# Mutating a minibinder against a Streptomyces transposase

The target is a transposase from Streptomyces, or possibly one domain of it. Its binding site is a largely helical surface, with nonpolar and small polar side chains, an arginine and some adjoining loops.

Target sequence: MAGTDFPDDLRAAQTRLHQATSELAALCRSLPWSVEPMPGRPGTEHPHTGVVTGGREASPGWTEDQKQAVKRLRMECTDQSIRVAAHP

The starting minibinder, 68 residues long: SYSEKAIKAFGELFEIAFENHDPEFFDELLEALKKVMGVSDSVLRKIRSAFNKGEFSPEIFRKILESA

A model of the two together, with the target as the first chain:
């Protein structure tokens, strides 16, 4: 089975890639904005109004369980991307 | 030249790595790109530079590959 690429293999890889990418994006949206803990950043104060914009809150990073869940999806996305890219 | 399906597939994943500030995933994607598409070190350096400068997008990824 692994010795040849057939049209059904490409279709399956594209379907799995679409599903895995969607799941990865959804999971990452539920997580802090950075994988590693990072300090917050103050915004930029507007010189005319004094309004502060553009800041970013501190990120606690991801837990080990979150990292592993993302890692599994990343591996599937990467594997399916390789299959799609390698298909004749 | 590189296939459209490969550019789209890798471009979307690189964008996720960029948006999440995930250099581990980014490095994994670079290795996969090199292995599968045979891109040169020069191309890989351009992709990494866009990521480090905070100026990465699927369009920039595509332009880098198409100019190679």
């Amino acid at each position: 089975m692994a010795g040849t690429d057939f049209p059904d293999d490409l279709r399956a890889a594209q379907t799995r890639l679409h599903q895995a990418t969607s799941e990865l994006a959804a999971l990452c949206r539920s997580l802090p904005w950075s994988v590693e803990p990072m300090p917050g950043r103050p915004g930029t104060e507007h010189p005319h109004t004094g309004v502060v914009t553009g800041g970013r809150e501190a990120s606690p990073g991801w837990t080990e369980d979150q990292k592993q869940a993302v890692k599994r999806l990343r591996m599937e996305c990467t594997d399916q991307s390789i299959r799609v890219a390698a298909h004749p | 030249s590189y296939s459209e399906k490969a550019i789209k597939a890798f471009g979307e994943l690189f964008e996720i790595a960029f948006e999440n500030h995930d250099p581990e995933f980014f490095d994994e994607l670079l290795e996969a790109l090199k292995k599968v598409m045979g891109v040169s070190d020069s191309v890989l350096r351009k992709i990494r530079s866009a990521f480090n400068k905070g100026e990465f997008s699927p369009e920039i990824f595509r332009k880098i590959l198409e100019s190679a």

All structures and binding effects here are computed predictions, not measurements.

At the start, the binder's first two helices and their connecting loop lie against the target. Each variant is compared with the baseline, meaning the best design up to that point.

## 1. His21Ile

His21, in the binder's connecting loop, rests against target Trp33. Should the binder carry His21Ile, its predicted affinity holds steady. The isoleucine cannot be placed reliably, so there is no structural explanation to offer, and the baseline keeps histidine.

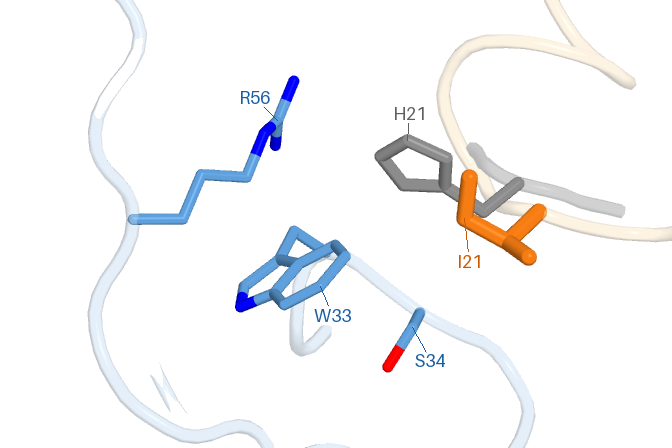
His21Ile near target Trp33, Ser34 and Arg56, with the old side chain in gray, the new one in orange and target residues in blue. In every panel, a dashed line is a polar contact in that particular model; the text counts only contacts that most of the models share.

## 2. Glu24Asp

Glu24, in the binder's second helix, only grazes target Arg74. With Glu24Asp, predicted binding stays put. Aspartate keeps both the charge and the marginal contact, so little seems to change for the target. The mutation is not kept.

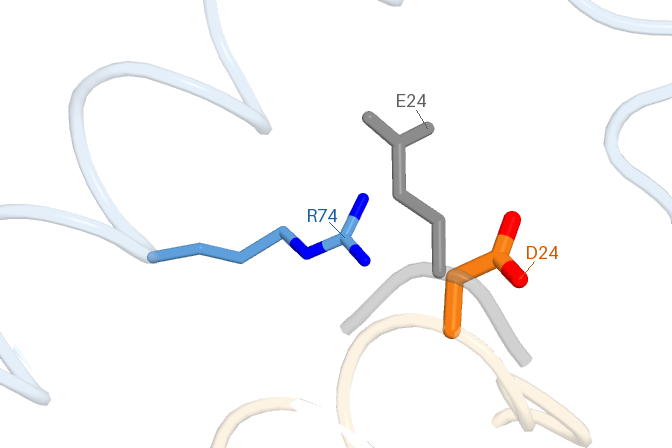
Glu24Asp beside target Arg74.

## 3. Ser42Arg

Ser42 sits in the binder's third helix and has no lasting contact with the target. What happens to modelled binding with Ser42Arg is that it stays level. The arginine's position is uncertain, and the baseline stands.

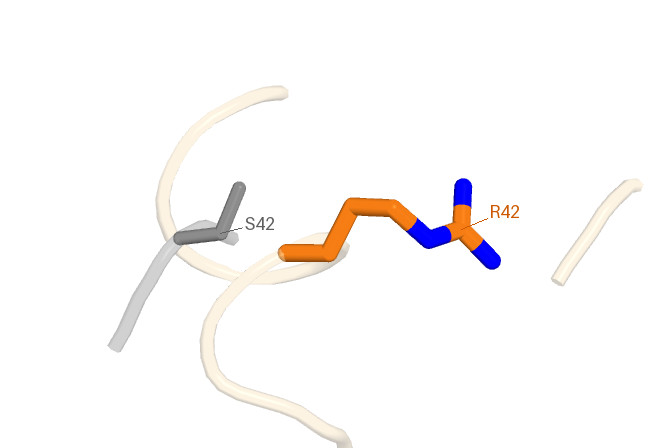
Ser42Arg, with no target residue close enough to draw.

## 4. Glu12Pro

Glu12, in the binder's first helix, brushes target Thr21. The computed outcome of Glu12Pro is a more stable complex, and this becomes the baseline.

Proline also just brushes Thr21, but contacts shift around it. Binder Ala9 gains a backbone hydrogen bond to target Ser81, and binder Ala9 and Met37 meet target Ala85 in place of binder Ala6. Binder Lys5 leaves target Leu10. Proline usually disturbs a helix, and here it may reshape one into a better fit.

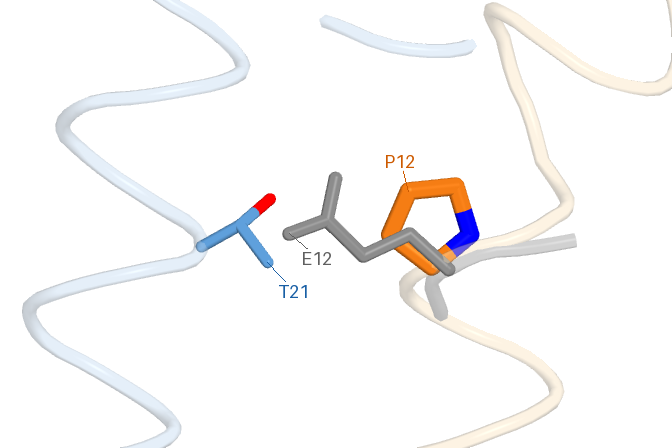
Glu12Pro beside target Thr21.

## 5. Ile16Leu

Ile16, in the binder's first helix, lies against target Leu24 and Ala25. Should the binder carry Ile16Leu, its affinity is expected to stay about the same. Leucine covers the same residues, although binder Asn20 loses touch with target Trp62. This patch apparently accepts either isomer, and isoleucine stays.

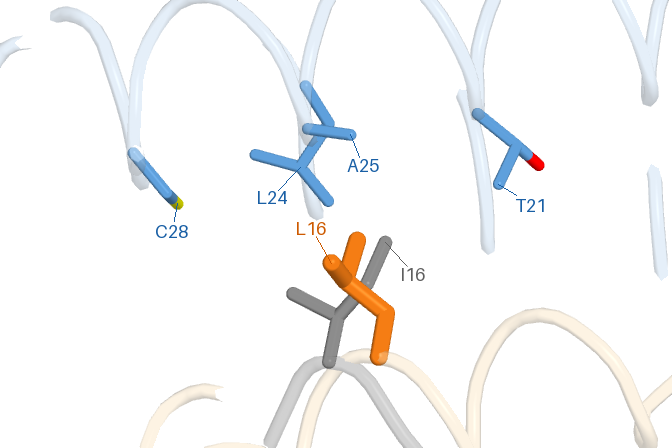
Ile16Leu among target Thr21, Leu24, Ala25 and Cys28.

## 6. Leu13Asp

Leu13, one turn earlier in the binder, contacts target Thr21 and Cys77. With Leu13Asp, computed binding hardly moves.

Aspartate keeps target Cys77 and hydrogen bonds to target Ser81, while binder Ala9, Asn20 and Asp22 lose packing against target Ser81, Trp62 and Val35, respectively. The new polar bond may offset those losses. The baseline retains leucine.

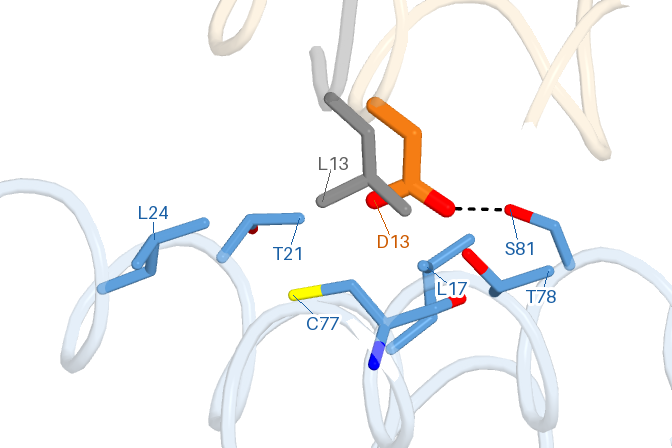
Leu13Asp with nearby target residues, including Thr21, Cys77 and Ser81.

## 7. Lys8Arg

Lys8, in the binder's first helix, skims target Gln14 and Leu17. What happens to predicted binding with Lys8Arg is that it stays put. Arginine settles more fully against Gln14, but that contact seems to be worth little, and it is not carried forward.

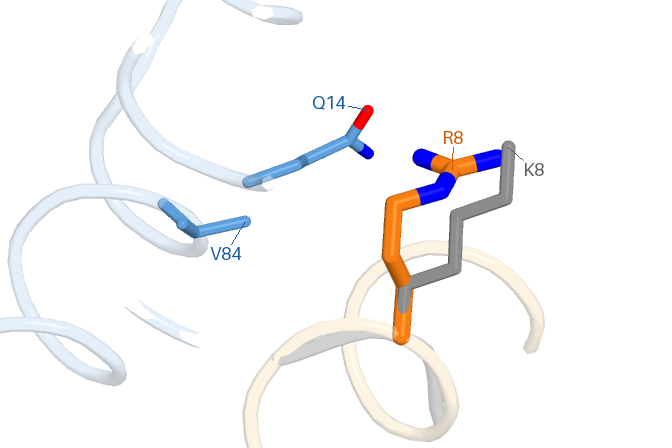
Lys8Arg near target Gln14 and Val84.

## 8. Asn20Leu

Asn20 ends the binder's first helix, against target Cys28 and Trp62. Asn20Leu is predicted to destabilize the complex and is dropped.

Leucine keeps only Cys28, and binder His21 and Asp22 come away from target Trp33 and Val35. Asparagine readily adopts the backbone shapes found at helix ends, so replacing it may displace the loop that follows.

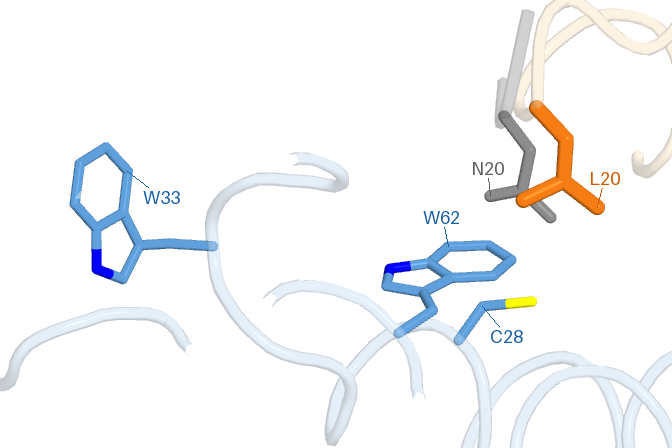
Asn20Leu near target Cys28, Trp33 and Trp62.

## 9. His21Lys

In the baseline, binder His21 still leans on target Trp33. Should the binder carry His21Lys, its predicted affinity rises, making this the new baseline.

Lysine lies along target Trp33 and also reaches Ser34 and Met38. Its flexible hydrocarbon stem probably fits this target loop while leaving the charged tip in water.

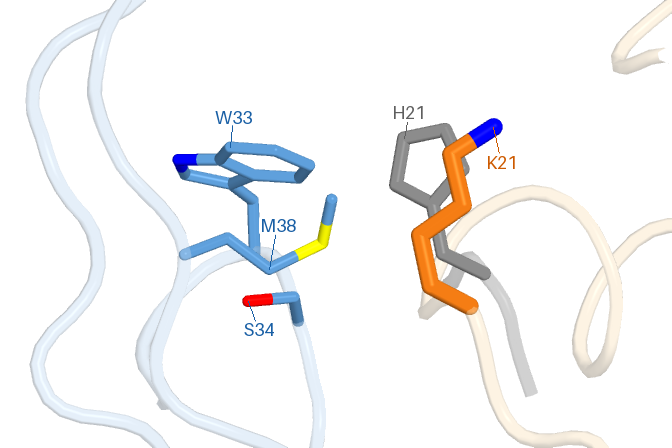
His21Lys beside target Trp33, Ser34 and Met38.

## 10. Phe25Glu

Phe25, in the binder's second helix, sits against target Leu24 and Arg74. With Phe25Glu, predicted binding goes down sharply, so phenylalanine stays.

Glutamate touches only Arg74. Binder Asn20 loses its main-chain hydrogen bond with target Val35, and binder Lys21 leaves target Ser34 and Met38. A negative charge beside arginine sounds attractive, but it apparently cannot replace a broad ring.

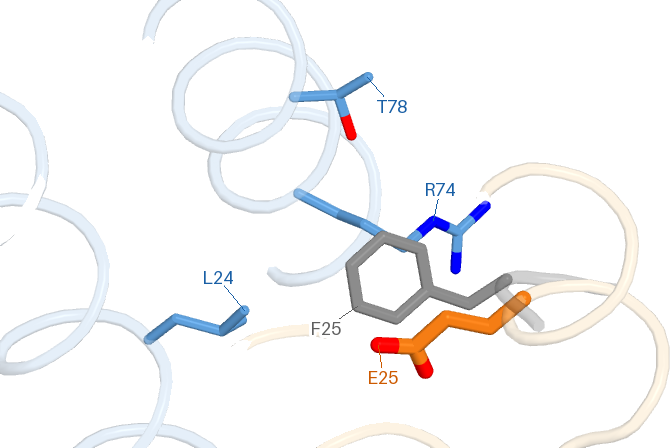
Phe25Glu near target Leu24, Arg74 and Thr78.

## 11. Asn20Phe

Binder Asn20 contacts target Cys28 and Trp62, and its backbone hydrogen bonds to that of target Val35. What happens to computed binding with Asn20Phe is that it goes down.

The ring meets target Cys28 and Arg29, and binder Glu19 gains a salt bridge to that arginine. However, the Trp62 and Val35 interactions vanish, as does binder Lys21's hold on the target loop. As with leucine, a hydrophobic replacement seems to unseat the loop, and asparagine is retained.

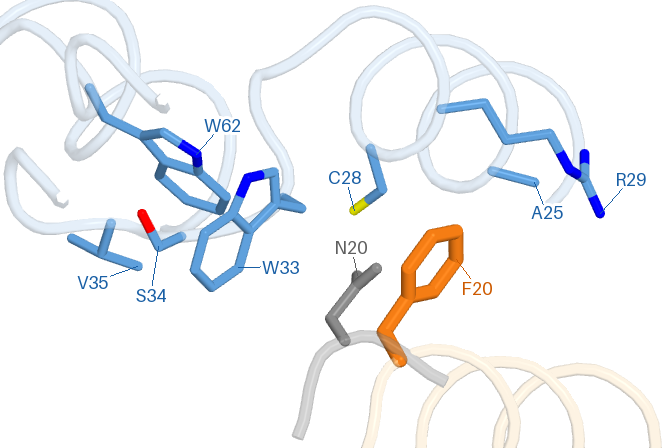
Asn20Phe with surrounding target residues, including Cys28, Arg29, Val35 and Trp62.

## 12. Lys21Glu

Binder Lys21 spans target Trp33, Ser34 and Met38. The modelled outcome of Lys21Glu is a less stable complex, and the baseline stands.

Glutamate keeps Trp33 and forms a salt bridge with target Arg41, but gives up Ser34 and Met38. The backbone bond between binder Asn20 and target Val35 also goes. The salt bridge probably cannot pay for the poorer loop fit.

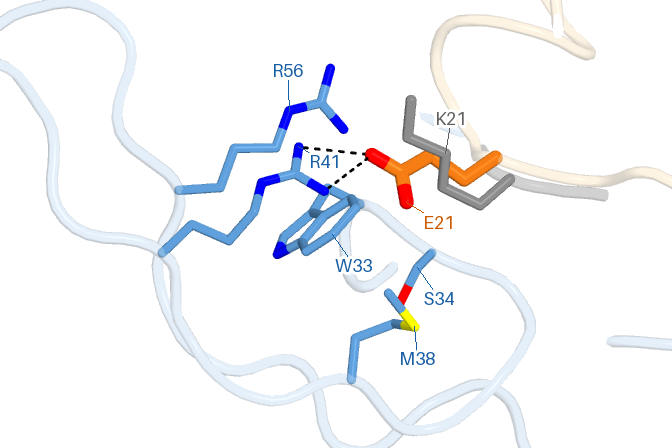
Lys21Glu near target Trp33, Ser34, Met38, Arg41 and Arg56.

## 13. Lys21Ile

This variant replaces the same binder lysine, lying on target Trp33, Ser34 and Met38, with a branched hydrocarbon. Should the binder carry Lys21Ile, its predicted affinity holds steady, and lysine stays.

Isoleucine touches Trp33 and Met38, and binder Asn20 gains a hydrogen bond to the backbone of target Trp33. A positive charge therefore looks unnecessary. Isoleucine also ties with histidine in variant 1, on an earlier baseline, so take the ordering of these side chains cautiously.

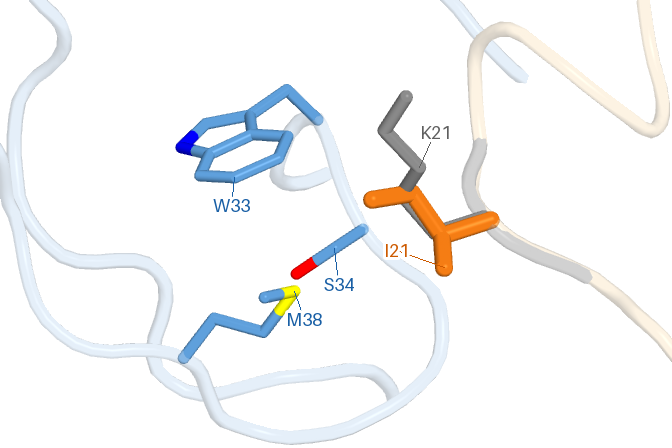
Lys21Ile beside target Trp33, Ser34 and Met38.

## 14. Phe25Met

Binder Phe25 presses its ring against target Leu24 and Arg74. With Phe25Met, modelled binding falls steeply, and the mutation is discarded.

Methionine holds only Arg74. Binder Leu13 loses target Thr21, and binder Lys21 loses target Trp33 and Ser34. Being hydrophobic is apparently not enough here: the ring's bulk and rigidity may brace the neighbouring interface.

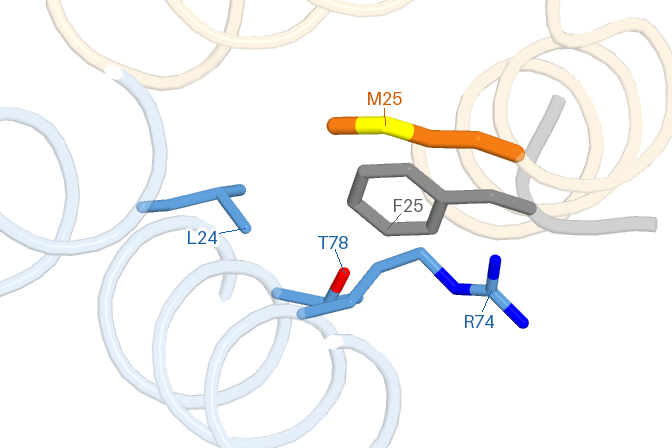
Phe25Met near target Leu24, Arg74 and Thr78.

## 15. Lys5Arg

Lys5, early in the binder's first helix, touches target Ala85 and hydrogen bonds to the target backbone at Ala85 and His87. What happens to predicted binding with Lys5Arg is that it goes up, and arginine joins the baseline.

It lies against target Leu10 and Val84 and bonds to the backbone of Val84 and His87, although binder Ala9 and Met37 leave target Ala85. The flat guanidinium group probably suits this helix end because it can pack while donating hydrogen bonds to exposed carbonyls.

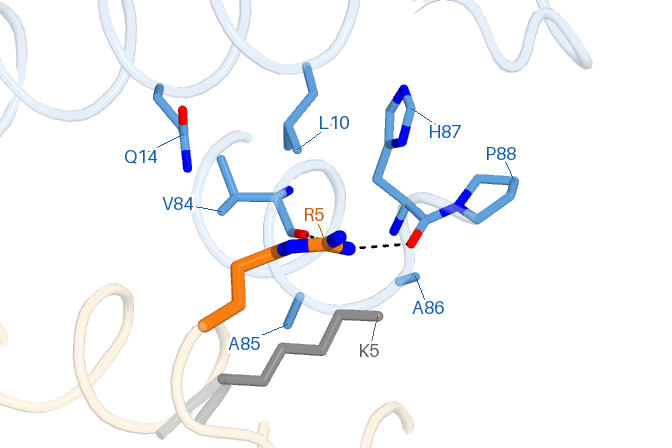
Lys5Arg with nearby target residues, including Leu10, Val84, Ala85 and His87.

## 16. Ala9Val

Ala9, in the binder's first helix, nestles against target Ser81 and Val84. Ala9Val is computed to destabilize the complex, so alanine stays. Valine keeps those contacts and adds target Leu17, which does not explain the loss. Crowding, or valine's weaker preference for helices, might.

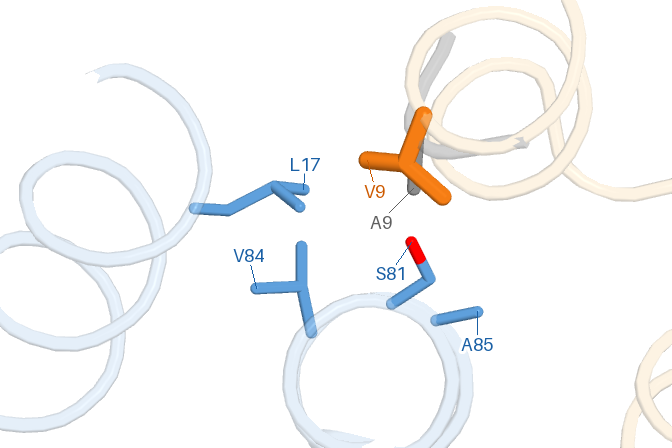
Ala9Val among target Leu17, Ser81, Val84 and Ala85.

## 17. Phe25Tyr

Here a hydroxyl is added to binder Phe25, the ring resting on target Leu24 and Arg74. Should the binder carry Phe25Tyr, its affinity is expected to hold steady, leaving the baseline as it is.

Tyrosine loses Leu24 but stays against target Arg74, hydrogen bonding to its backbone and to target Thr78. Set beside glutamate and methionine, this suggests that the aromatic ring matters most, with the new bonds perhaps making up for lost packing.

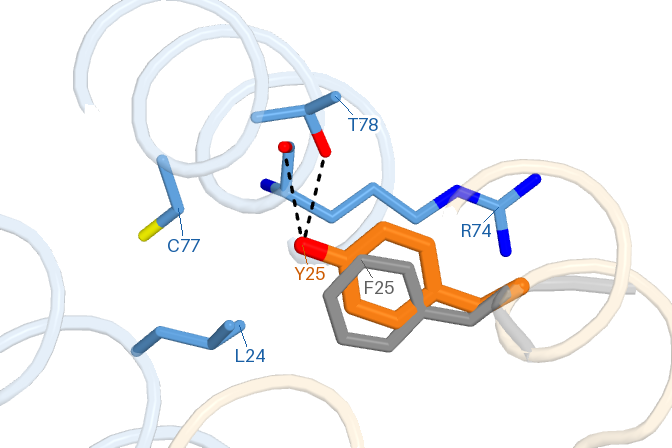
Phe25Tyr near target Leu24, Arg74, Cys77 and Thr78.

## 18. Pro23Ala

Pro23 begins the binder's second helix and makes no consistent target contact. With Pro23Ala, predicted binding goes up, and the mutation enters the baseline.

Alanine does not engage the target either. Binder Asn20 gains a hydrogen bond to the backbone of target Trp33, while binder Lys21 loses target Met38. The benefit is presumably indirect, perhaps from letting the adjacent loop settle differently.

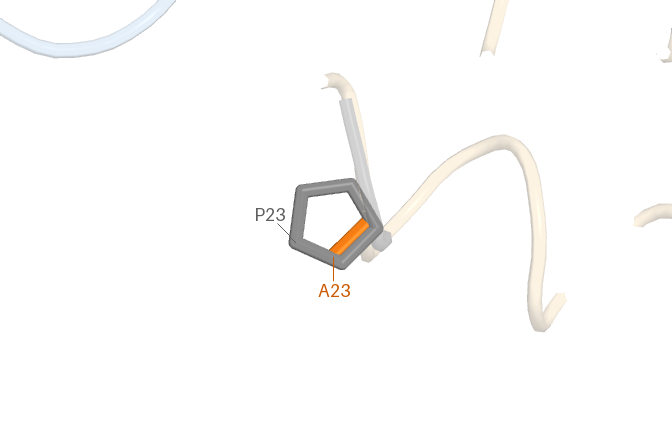
Pro23Ala, with no target residue near enough to show.

## 19. Ser42Arg

Binder Ser42, in the third helix, remains clear of the target in the current baseline. What happens to computed binding with Ser42Arg is that it stays put. Arginine finds no stable partner, probably because it is too far from the site, and it is not kept.

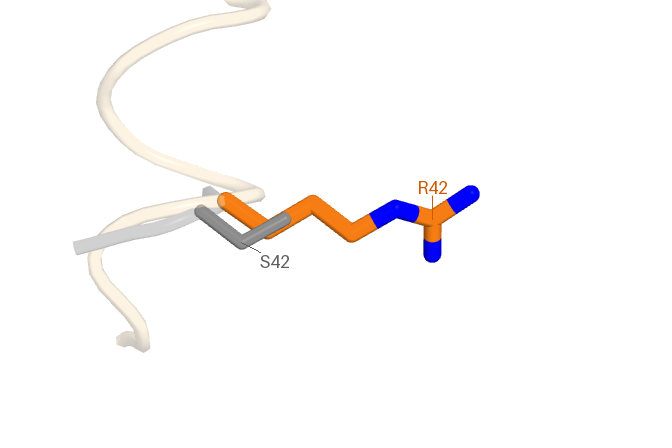
Ser42Arg, with no target residue within drawing range.

## The resulting design and what this target wants

The best design carries Lys5Arg, Glu12Pro, His21Lys and Pro23Ala. It is predicted to bind far better than the starting design, and its interface is modelled with confidence.

Final sequence: SYSERAIKAFGPLFEIAFENKDAEFFDELLEALKKVMGVSDSVLRKIRSAFNKGEFSPEIFRKILESA

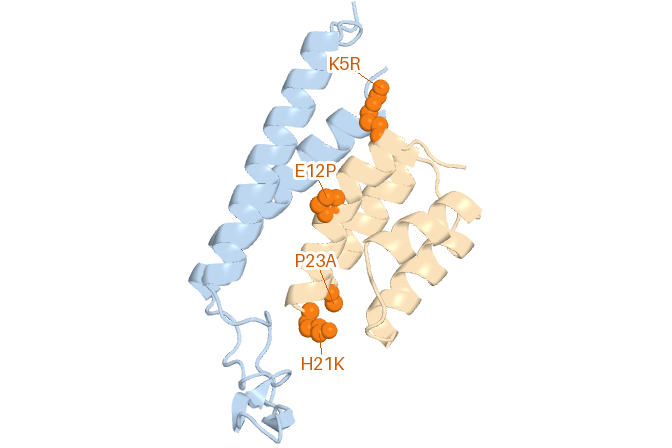
The whole final complex, with the target in pale blue, the binder in pale orange and side chains that differ from the start as orange spheres.

Along the binder's first helix, the predictions favor arginine at position 5 to reach the target backbone at Val84 and His87, a small alanine at 9 against target Ser81 and Val84, and proline at 12. Binder Phe10, Leu13 and Ile16 supply nonpolar packing, though aspartate at 13 and leucine at 16 are tolerated.

Around the binder's loop, they favor Asn20, which bonds to the target backbone at Trp33 and Val35, then lysine or isoleucine at 21 against target Trp33, and alanine over proline at 23.

In the second helix, the strongest predicted preference is for an aromatic ring at 25, either phenylalanine or tyrosine. Binder Asp22, Glu24 and Glu28 form salt bridges with target Arg74, while binder Ala32 and Val36 cover target Ile82. Of these supporting residues, only Glu24 is tested.

The predictions argue against glutamate or methionine at binder position 25, large hydrophobic residues at 20, glutamate at 21 and valine at 9. They also suggest judging a new contact by what it displaces, since the variants that add a salt bridge while loosening the fit to the target's Trp33 loop are predicted to bind more weakly.